How can a small protein hold a surface that is greasy in one place and positively charged in the next? That is the problem posed by this site on the ABM domain-containing protein from a Marinimicrobia bacterium. Nonpolar patches call for side chains that cover them, while the charged ones call for polar or acidic partners.

The target's sequence: MHCRITKINHKPDSIDDLLEYLKSVESDVNSIEGLHSVTMVNISETESIAFSEYENEEQMNNAGKKYREIMGGMAQYFSGPPEMSNGDAVWSWSK

The binder is an 85-residue minibinder, and its starting sequence: QEAREILEQIEEIREKLEELRENPEEKYRVTGENLFAWLSSNSAFIDYELNGKVVELTVYGDNPDEFREKLERLLEIIEEAIRRQ

Predicted complex (target, then binder):
């Protein structure tokens, strides 16, 4: 599994609108080949972290066009640039 | 082709940077099939894809002049890398 971590800096009072936008693009998210999961964690009025898992790095790269389209729509709520990283899942546990 | 489109979008980024001199409170987006950029007066995000490789960059400056200098230097590096291919 290859993971993407995105810190989203968003306007205060925008989280509900941001979540409504994400709901509106769920079919686009579902269309992404190799995407296994996405979780968004709201950590403050202006900060959220998205964590996504792809089958491999190639599938994450192949999602680039759709990812940029979704990011473009979220950008209306940004208060600063997103901060991103990616890497292999080297340890995972779930129940 | 991907490379030509990205180079054209970099020029659009420069145009938006000039608009930011007169409109420092604005936020601008540059979008294309192979590049997305978000721009403010002191920070930017650029995501582009060329030959299957994705590059994602975040730039901050303490003030608009420092930011512009950093971003322009980064854009020149990207352009040189693209043209060498």
């Amino acid at each position: 599994m290859h993971c993407r971590i995105t810190k989203i800096n968003h306007k205060p009072d925008s989280i509900d609108d941001l979540l409504e936008y994400l709901k509106s693009v769920e079919s686009d998210v579902n269309s992404i080949e190799g995407l296994h999961s996405v979780t968004m964690v709201n950590i403050s009025e202006t900060e959220s972290i998205a964590f996504s898992e792809y089958e491999n790095e190639e599938q994450m790269n192949n999602a680039g066009k759709k990812y940029r389209e979704i990011m473009g729509g979220m950008a209306q709520y940004f208060s600063g640039p997103p901060e991103m990283s990616n890497g292999d899942a080297v340890w995972s546990w779930s129940k | 082709q991907e490379a030509r489109e990205i180079l054209e979008q970099i020029e659009e980024i420069r145009e938006k940077l000039e608009e930011l001199r007169e409109n420092p409170e604005e936020k601008y987006r540059v979008t294309g099939e192979n590049l997305f950029a978000w721009l403010s007066s002191n920070s930017a995000f650029i995501d582009y894809e060329l030959n299957g490789k994705v590059v994602e960059l975040t730039v901050y400056g303490d003030n608009p002049d420092e930011f512009r200098e950093k971003l322009e230097r980064l854009l020149e590096i990207i352009e040189e890398a693209i043209r060498r291919q």

On the target, a helix presents Lys65, Arg68, Met71, Gly72 and Ala75, a loop follows with Phe78, Ser79, Gly80, Pro81 and Pro82, and Met84 lies on a strand. The binder meets them mostly through its four strands. Nothing here has been measured in a laboratory: the structures are computed, and each effect is called from a structure prediction model's own score for the interface.

Problem: Tell me whether R29Y, on the binder's first strand, affects how the binder binds the target.

Solution: It seems to: predicted binding improves, and the mutation joins the parent sequence. Arg29 hydrogen-bonds to the backbone of the target's Gly72 and lies against Ala75; Tyr29 gives up that bond and rests on Ala75 and Gln76. Lys65 also trades its salt bridge with the binder's Glu33 for one with Glu2. Perhaps a positive charge is of little use on a face that already carries Lys65 and Arg68.

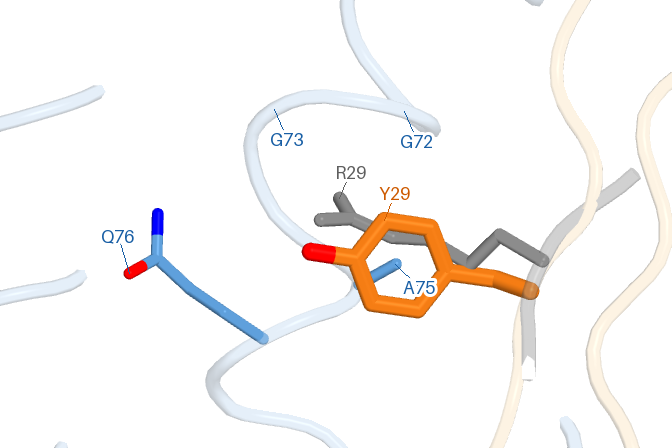
Close-up of R29Y, with the old side chain in gray, the new one in orange, and the target's Gly72, Gly73, Ala75 and Gln76 in blue. Dashes in these pictures mark polar contacts in a single prediction; a bond that most other predictions lack is treated as absent in the text.

Problem: What's the binding verdict on D47E, on the third strand?

Solution: Favorable: stronger binding is predicted, and the parent sequence now carries Glu47. Both acids contact the target's Arg68 and form a salt bridge with it. Elsewhere, the binder's Glu56 loses its salt bridge with the target's Arg4. The longer side chain may simply suit Arg68 better, though the contacts alone don't show it.

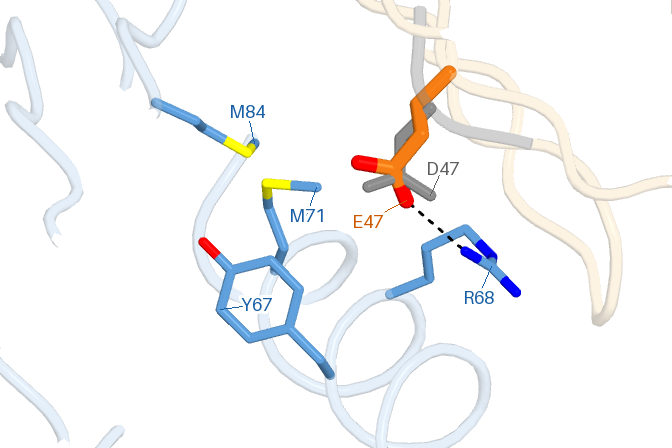
Close-up of D47E, with the target's Tyr67, Arg68, Met71 and Met84.

Problem: Consider R4E, on the binder's first helix. Does it raise, lower, or preserve binding to the target?

Solution: Preserves it, by prediction, so the parent sequence keeps Arg4. Neither side chain has a steady contact with the target, which fits the flat result. One salt bridge elsewhere, between the binder's Glu49 and the target's Lys65, disappears without visible cost.

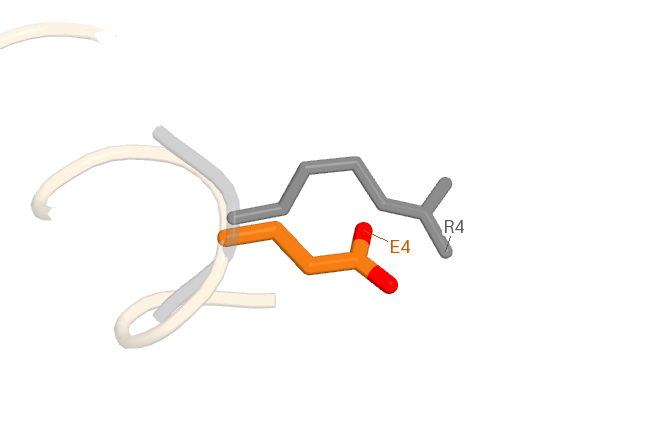
Close-up of R4E, where no target residue is close enough to be drawn.

Problem: Tell me whether F36I, on the second strand, affects how the binder binds the target.

Solution: It seems to: predicted binding weakens severely, and the parent sequence stays as it is. Phe36 lies across the target's Arg68, Met71, Gly72, Ala75 and Phe78. With Ile36 the model no longer settles on a reliable arrangement, so its contacts can't be read. A likely reason is the loss of the aromatic ring.

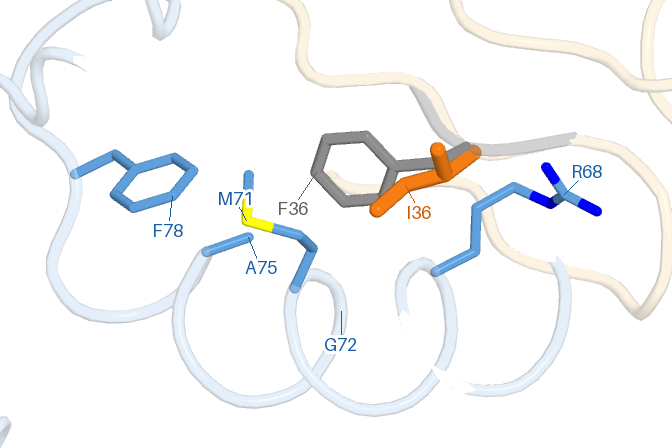
Close-up of F36I, with the target's Arg68, Met71, Gly72, Ala75 and Phe78.

Problem: What's the binding verdict on W38H, also on the second strand?

Solution: Unfavorable: much weaker binding is predicted, and Trp38 stays. It covers the target's loop at Phe78, Ser79, Gly80 and Pro81. His38 yields no trustworthy pose. Histidine is smaller and more polar, which probably makes it a poor cover for this largely nonpolar stretch.

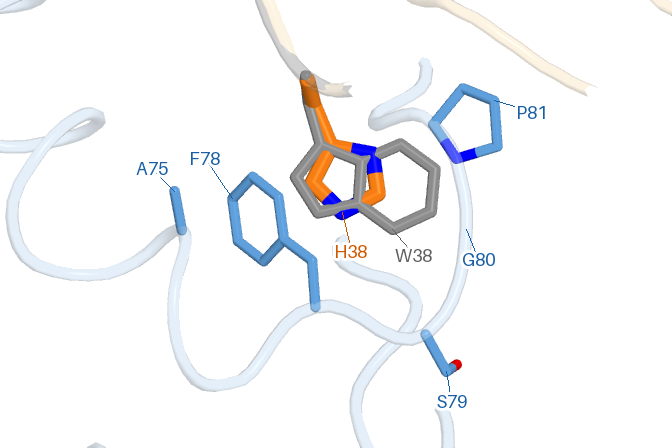
Close-up of W38H, the variant laid onto the earlier design's pose, with the target's Ala75, Phe78, Ser79, Gly80 and Pro81.

Problem: Consider Y29S, a second mutation at position 29. Does it raise, lower, or preserve binding to the target?

Solution: Raises it, the model predicts, and Ser29 enters the parent sequence. Tyr29 rests on the target's Ala75 and Gln76, whereas Ser29 only grazes Gly72 and Ala75. The salt bridge between the binder's Glu2 and the target's Lys65 goes too. Fewer contacts don't explain a gain; possibly a small side chain is easier to accommodate here.

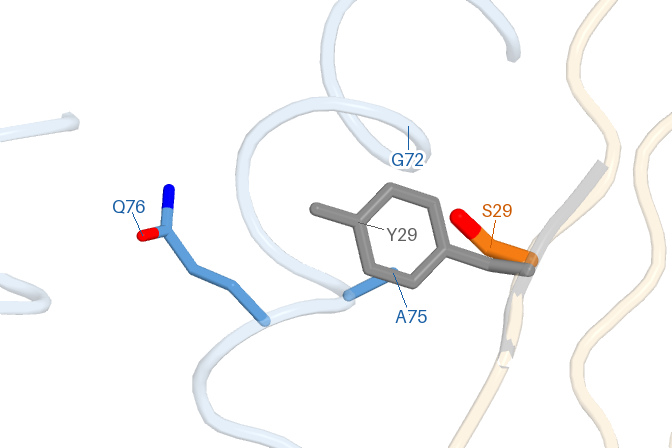
Close-up of Y29S, with the target's Gly72, Ala75 and Gln76.

Problem: Tell me whether E47D, which restores the starting residue at position 47, affects how the binder binds the target.

Solution: It seems to: binding is predicted to weaken, so Glu47 stays. Asp47 still touches the target's Arg68 and keeps the salt bridge. Other binder residues even gain contacts: Val54 with Asn61, Glu56 with Arg4, and Thr58 with the backbone of Pro82. These don't make up the difference, and the shorter reach of aspartate is a plausible cause.

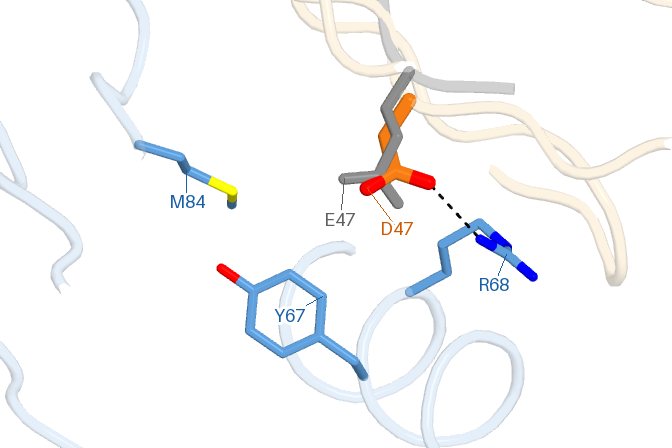
Close-up of E47D, with the target's Tyr67, Arg68 and Met84.

Problem: What's the binding verdict on E33Q, in the loop between the first two strands?

Solution: Indifferent: no real change is predicted, and the parent sequence keeps Glu33. Either residue lies against the target's Lys65, and the binder's backbone at this position hydrogen-bonds to Arg68 in both cases. The negative charge seems to add little here.

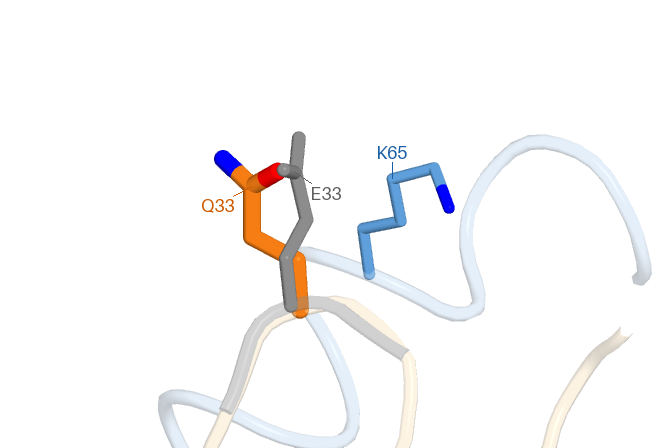
Close-up of E33Q, with the target's Lys65.

Problem: Consider L35Y, on the second strand. Does it raise, lower, or preserve binding to the target?

Solution: Lowers it, and by a wide margin in the prediction, so Leu35 stays. Both side chains only brush the target's Arg68, though the binder's Thr31 loses its contact with Gly72. That is too little to explain such a drop. Leu35 may matter more to the binder's own packing, which a bulkier, more polar tyrosine could disturb.

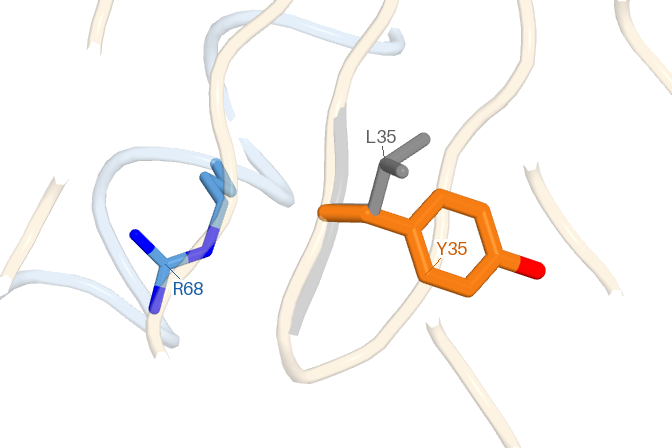
Close-up of L35Y, with the target's Arg68.

Problem: Tell me whether E33Y, another mutation at loop position 33, affects how the binder binds the target.

Solution: It seems to: predicted binding weakens, and Glu33 remains. Tyr33 still lies against the target's Lys65, and the backbone hydrogen bond to Arg68 survives, so the listed contacts don't account for the loss. The bulk of the aromatic ring may be what this spot tolerates poorly.

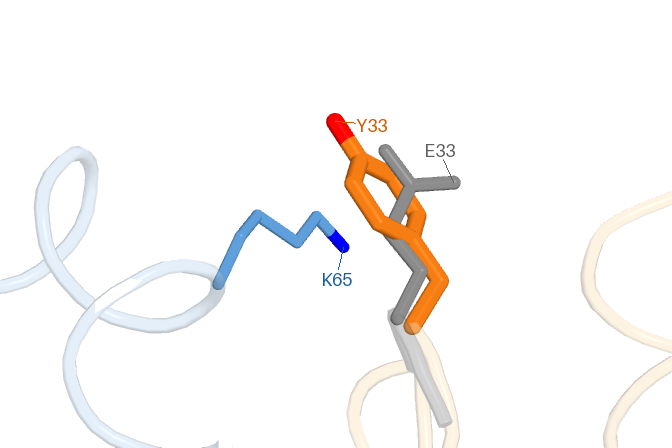
Close-up of E33Y, with the target's Lys65.

Problem: What's the binding verdict on W38Y, which keeps an aromatic residue at position 38?

Solution: Unfavorable: far weaker binding is predicted, and the parent sequence keeps Trp38. Tyr38 gains a hydrogen bond to the backbone of the target's Phe78 and still covers Phe78, Gly80 and Pro81, but it loses Ala75 and Ser79. Elsewhere, Glu2 gains a salt bridge with Lys65 while Thr58 loses Pro81. The smaller ring system probably leaves too much of the surface uncovered.

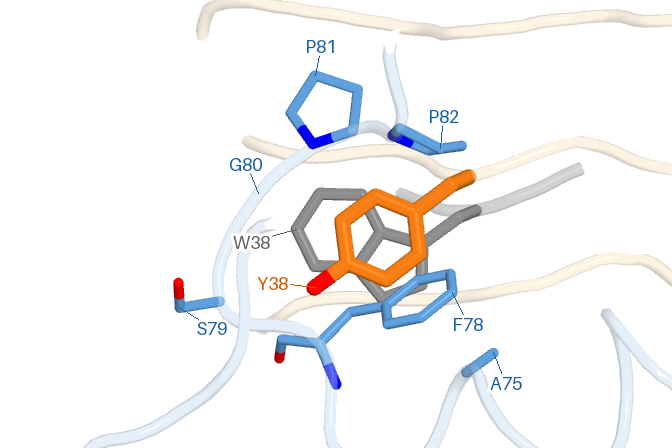
Close-up of W38Y, with the target's Ala75, Phe78, Ser79, Gly80, Pro81 and Pro82.

Problem: Consider E47Q, on the third strand. Does it raise, lower, or preserve binding to the target?

Solution: Preserves it, as far as the model can tell, and Glu47 is kept. Gln47 still lies against the target's Arg68, with a hydrogen bond replacing the salt bridge. Glutamine is about as long as glutamate, so reach may count for more than charge.

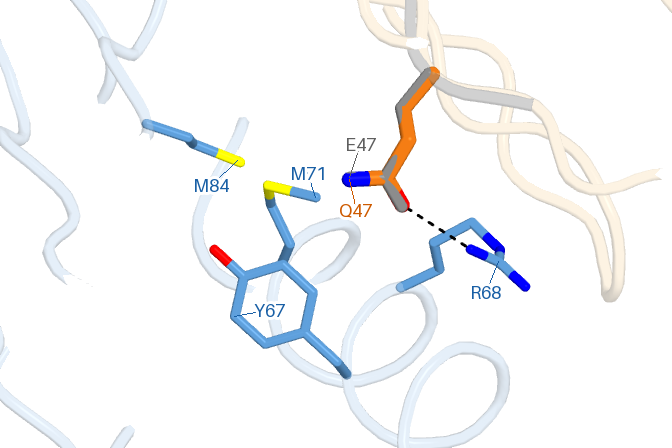
Close-up of E47Q, with the target's Tyr67, Arg68, Met71 and Met84.

Problem: Tell me whether E47N, an uncharged and shorter replacement, affects how the binder binds the target.

Solution: It seems to: binding is predicted to weaken, and the parent sequence is unchanged. Asn47 touches the target's Arg68 and hydrogen-bonds to it, and the binder's Tyr60 gains a hydrogen bond to Glu83. The likeliest culprit is the shorter side chain.

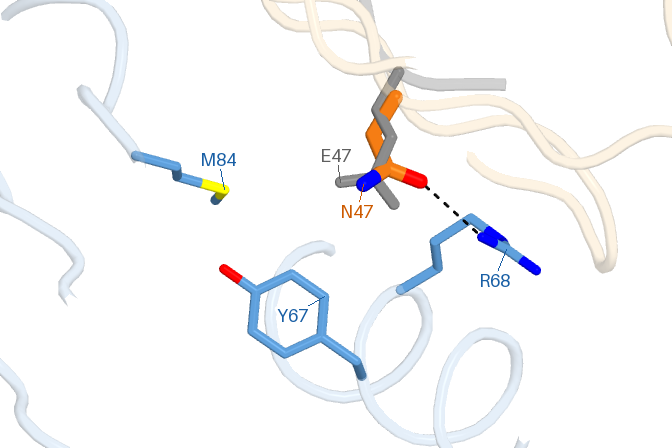
Close-up of E47N, with the target's Tyr67, Arg68 and Met84.

Problem: What's the binding verdict on E2D, near the start of the first helix?

Solution: Indifferent: no real change is predicted, so Glu2 stays. It only skims the target's Lys65, and Asp2 has no steady contact at all. A touch this marginal probably has little to lose.

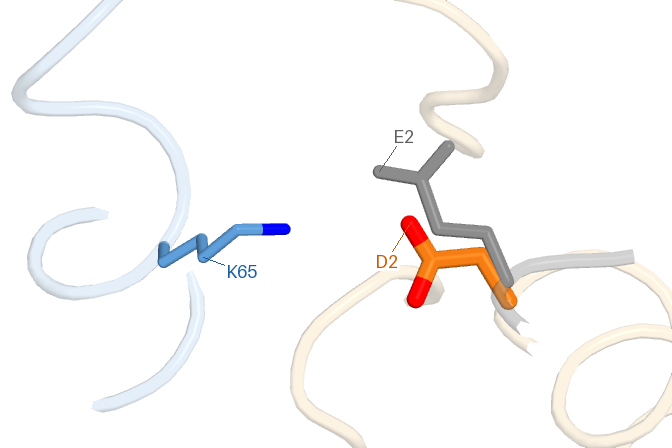
Close-up of E2D, with the target's Lys65.

Problem: Consider F36L, on the second strand. Does it raise, lower, or preserve binding to the target?

Solution: Lowers it, according to the prediction, and Phe36 stays. Leu36 keeps the target's Arg68 and Met71 but lets go of Gly72, Ala75 and Phe78. Leucine is nonpolar too, so the missing aromatic ring is the probable reason.

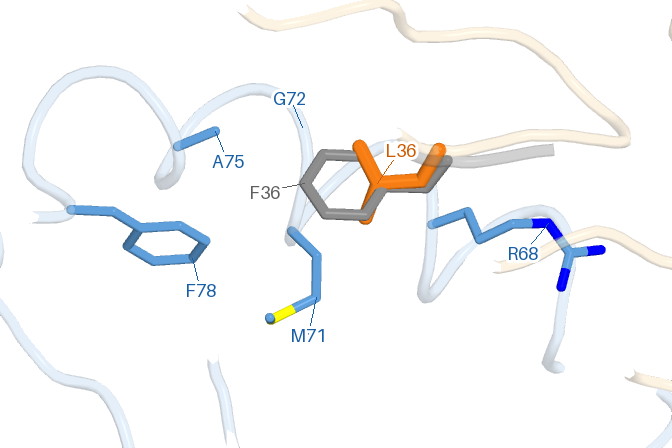
Close-up of F36L, with the target's Arg68, Met71, Gly72, Ala75 and Phe78.

Problem: Tell me whether F36V, a still smaller replacement at position 36, affects how the binder binds the target.

Solution: It seems to: predicted binding weakens drastically, and the parent sequence keeps Phe36. The model finds no dependable placement for this candidate, so there are no new contacts to compare. Valine has neither the ring nor the size to cover what phenylalanine covers.

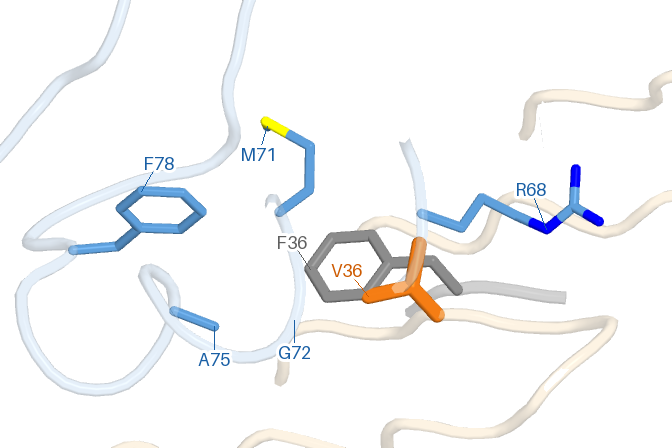
Close-up of F36V, with the target's Arg68, Met71, Gly72, Ala75 and Phe78.

Problem: What's the binding verdict on F45Q, on the third strand?

Solution: Unfavorable: much weaker binding is predicted, and Phe45 stays. It sits against the target's Pro81, Pro82 and Met84. With Gln45 the predicted arrangement becomes unreliable. A polar side chain is probably a poor match for three nonpolar neighbors.

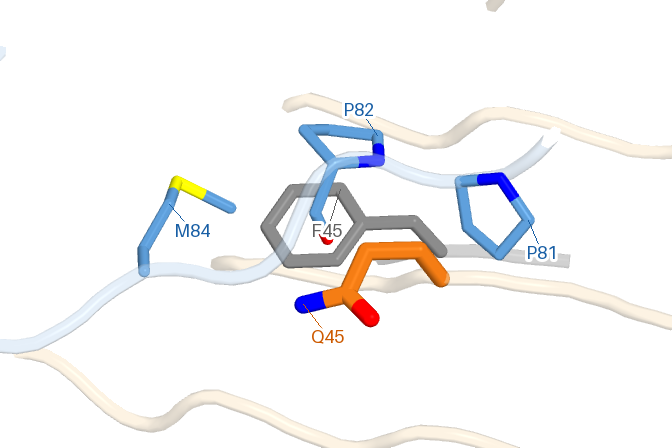
Close-up of F45Q, with the target's Pro81, Pro82 and Met84.

Problem: Consider K27S, in the loop before the first strand. Does it raise, lower, or preserve binding to the target?

Solution: Raises it, the model predicts, and Ser27 joins the parent sequence. Lys27 lightly touches the target's Phe78 and Ser79; Ser27 lightly touches Lys11 and Phe78. Contacts this slight explain little, but removing a positive charge near the target's Lys11 may help.

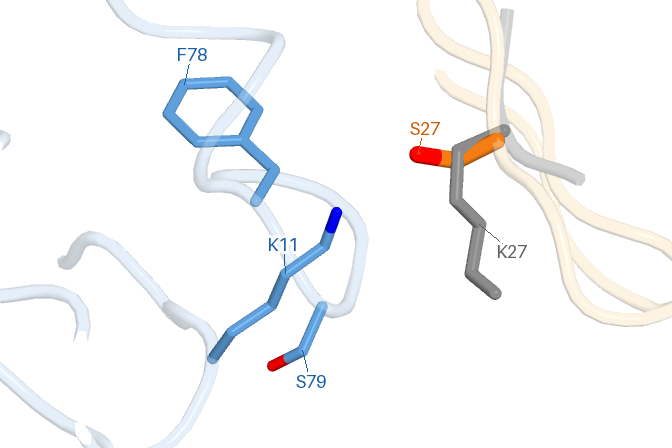
Close-up of K27S, with the target's Lys11, Phe78 and Ser79.

The best candidate overall is therefore the starting design with R29S, D47E and K27S, and its predicted binding is far stronger than the start's. Its sequence: QEAREILEQIEEIREKLEELRENPEESYSVTGENLFAWLSSNSAFIEYELNGKVVELTVYGDNPDEFREKLERLLEIIEEAIRRQ

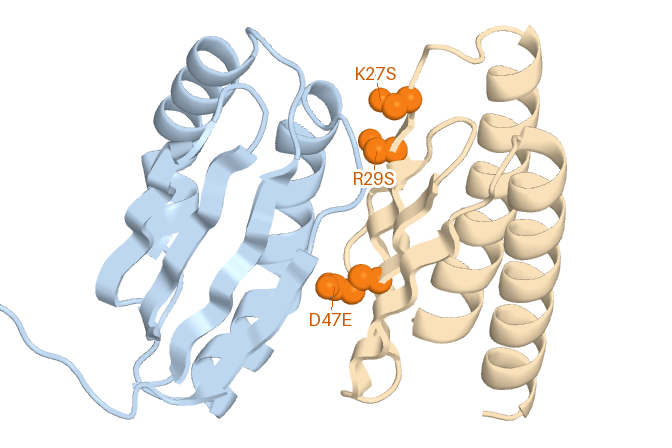
The whole final complex, with the target in pale blue, the binder in pale orange, and the side chains that differ from the start as orange spheres.

Problem: What does this target want from a binder?

Solution: The predictions favor a nonpolar, largely aromatic core. Position 36 wants phenylalanine over the helix, since isoleucine, leucine and valine all fall short. Position 38 wants tryptophan against the loop from Phe78 to Pro81; even tyrosine costs a great deal. Position 45 favors phenylalanine beside Pro81, Pro82 and Met84, though only glutamine is tried in its place.

Around that core, position 47 wants a side chain of glutamate's length facing Arg68. Glutamine does about as well, while aspartate and asparagine do worse. Position 33 accepts glutamate or glutamine but not tyrosine. At positions 27 and 29, serine is favored over the original lysine and arginine, perhaps because positive charge is unwelcome there. Leu35 is best left alone despite its faint contact, while the single swaps at positions 2 and 4 make no real difference.

What to avoid, then, is shrinking the aromatic residues, putting polar groups against the prolines, shortening the partner of Arg68, and judging a mutation by its contacts alone.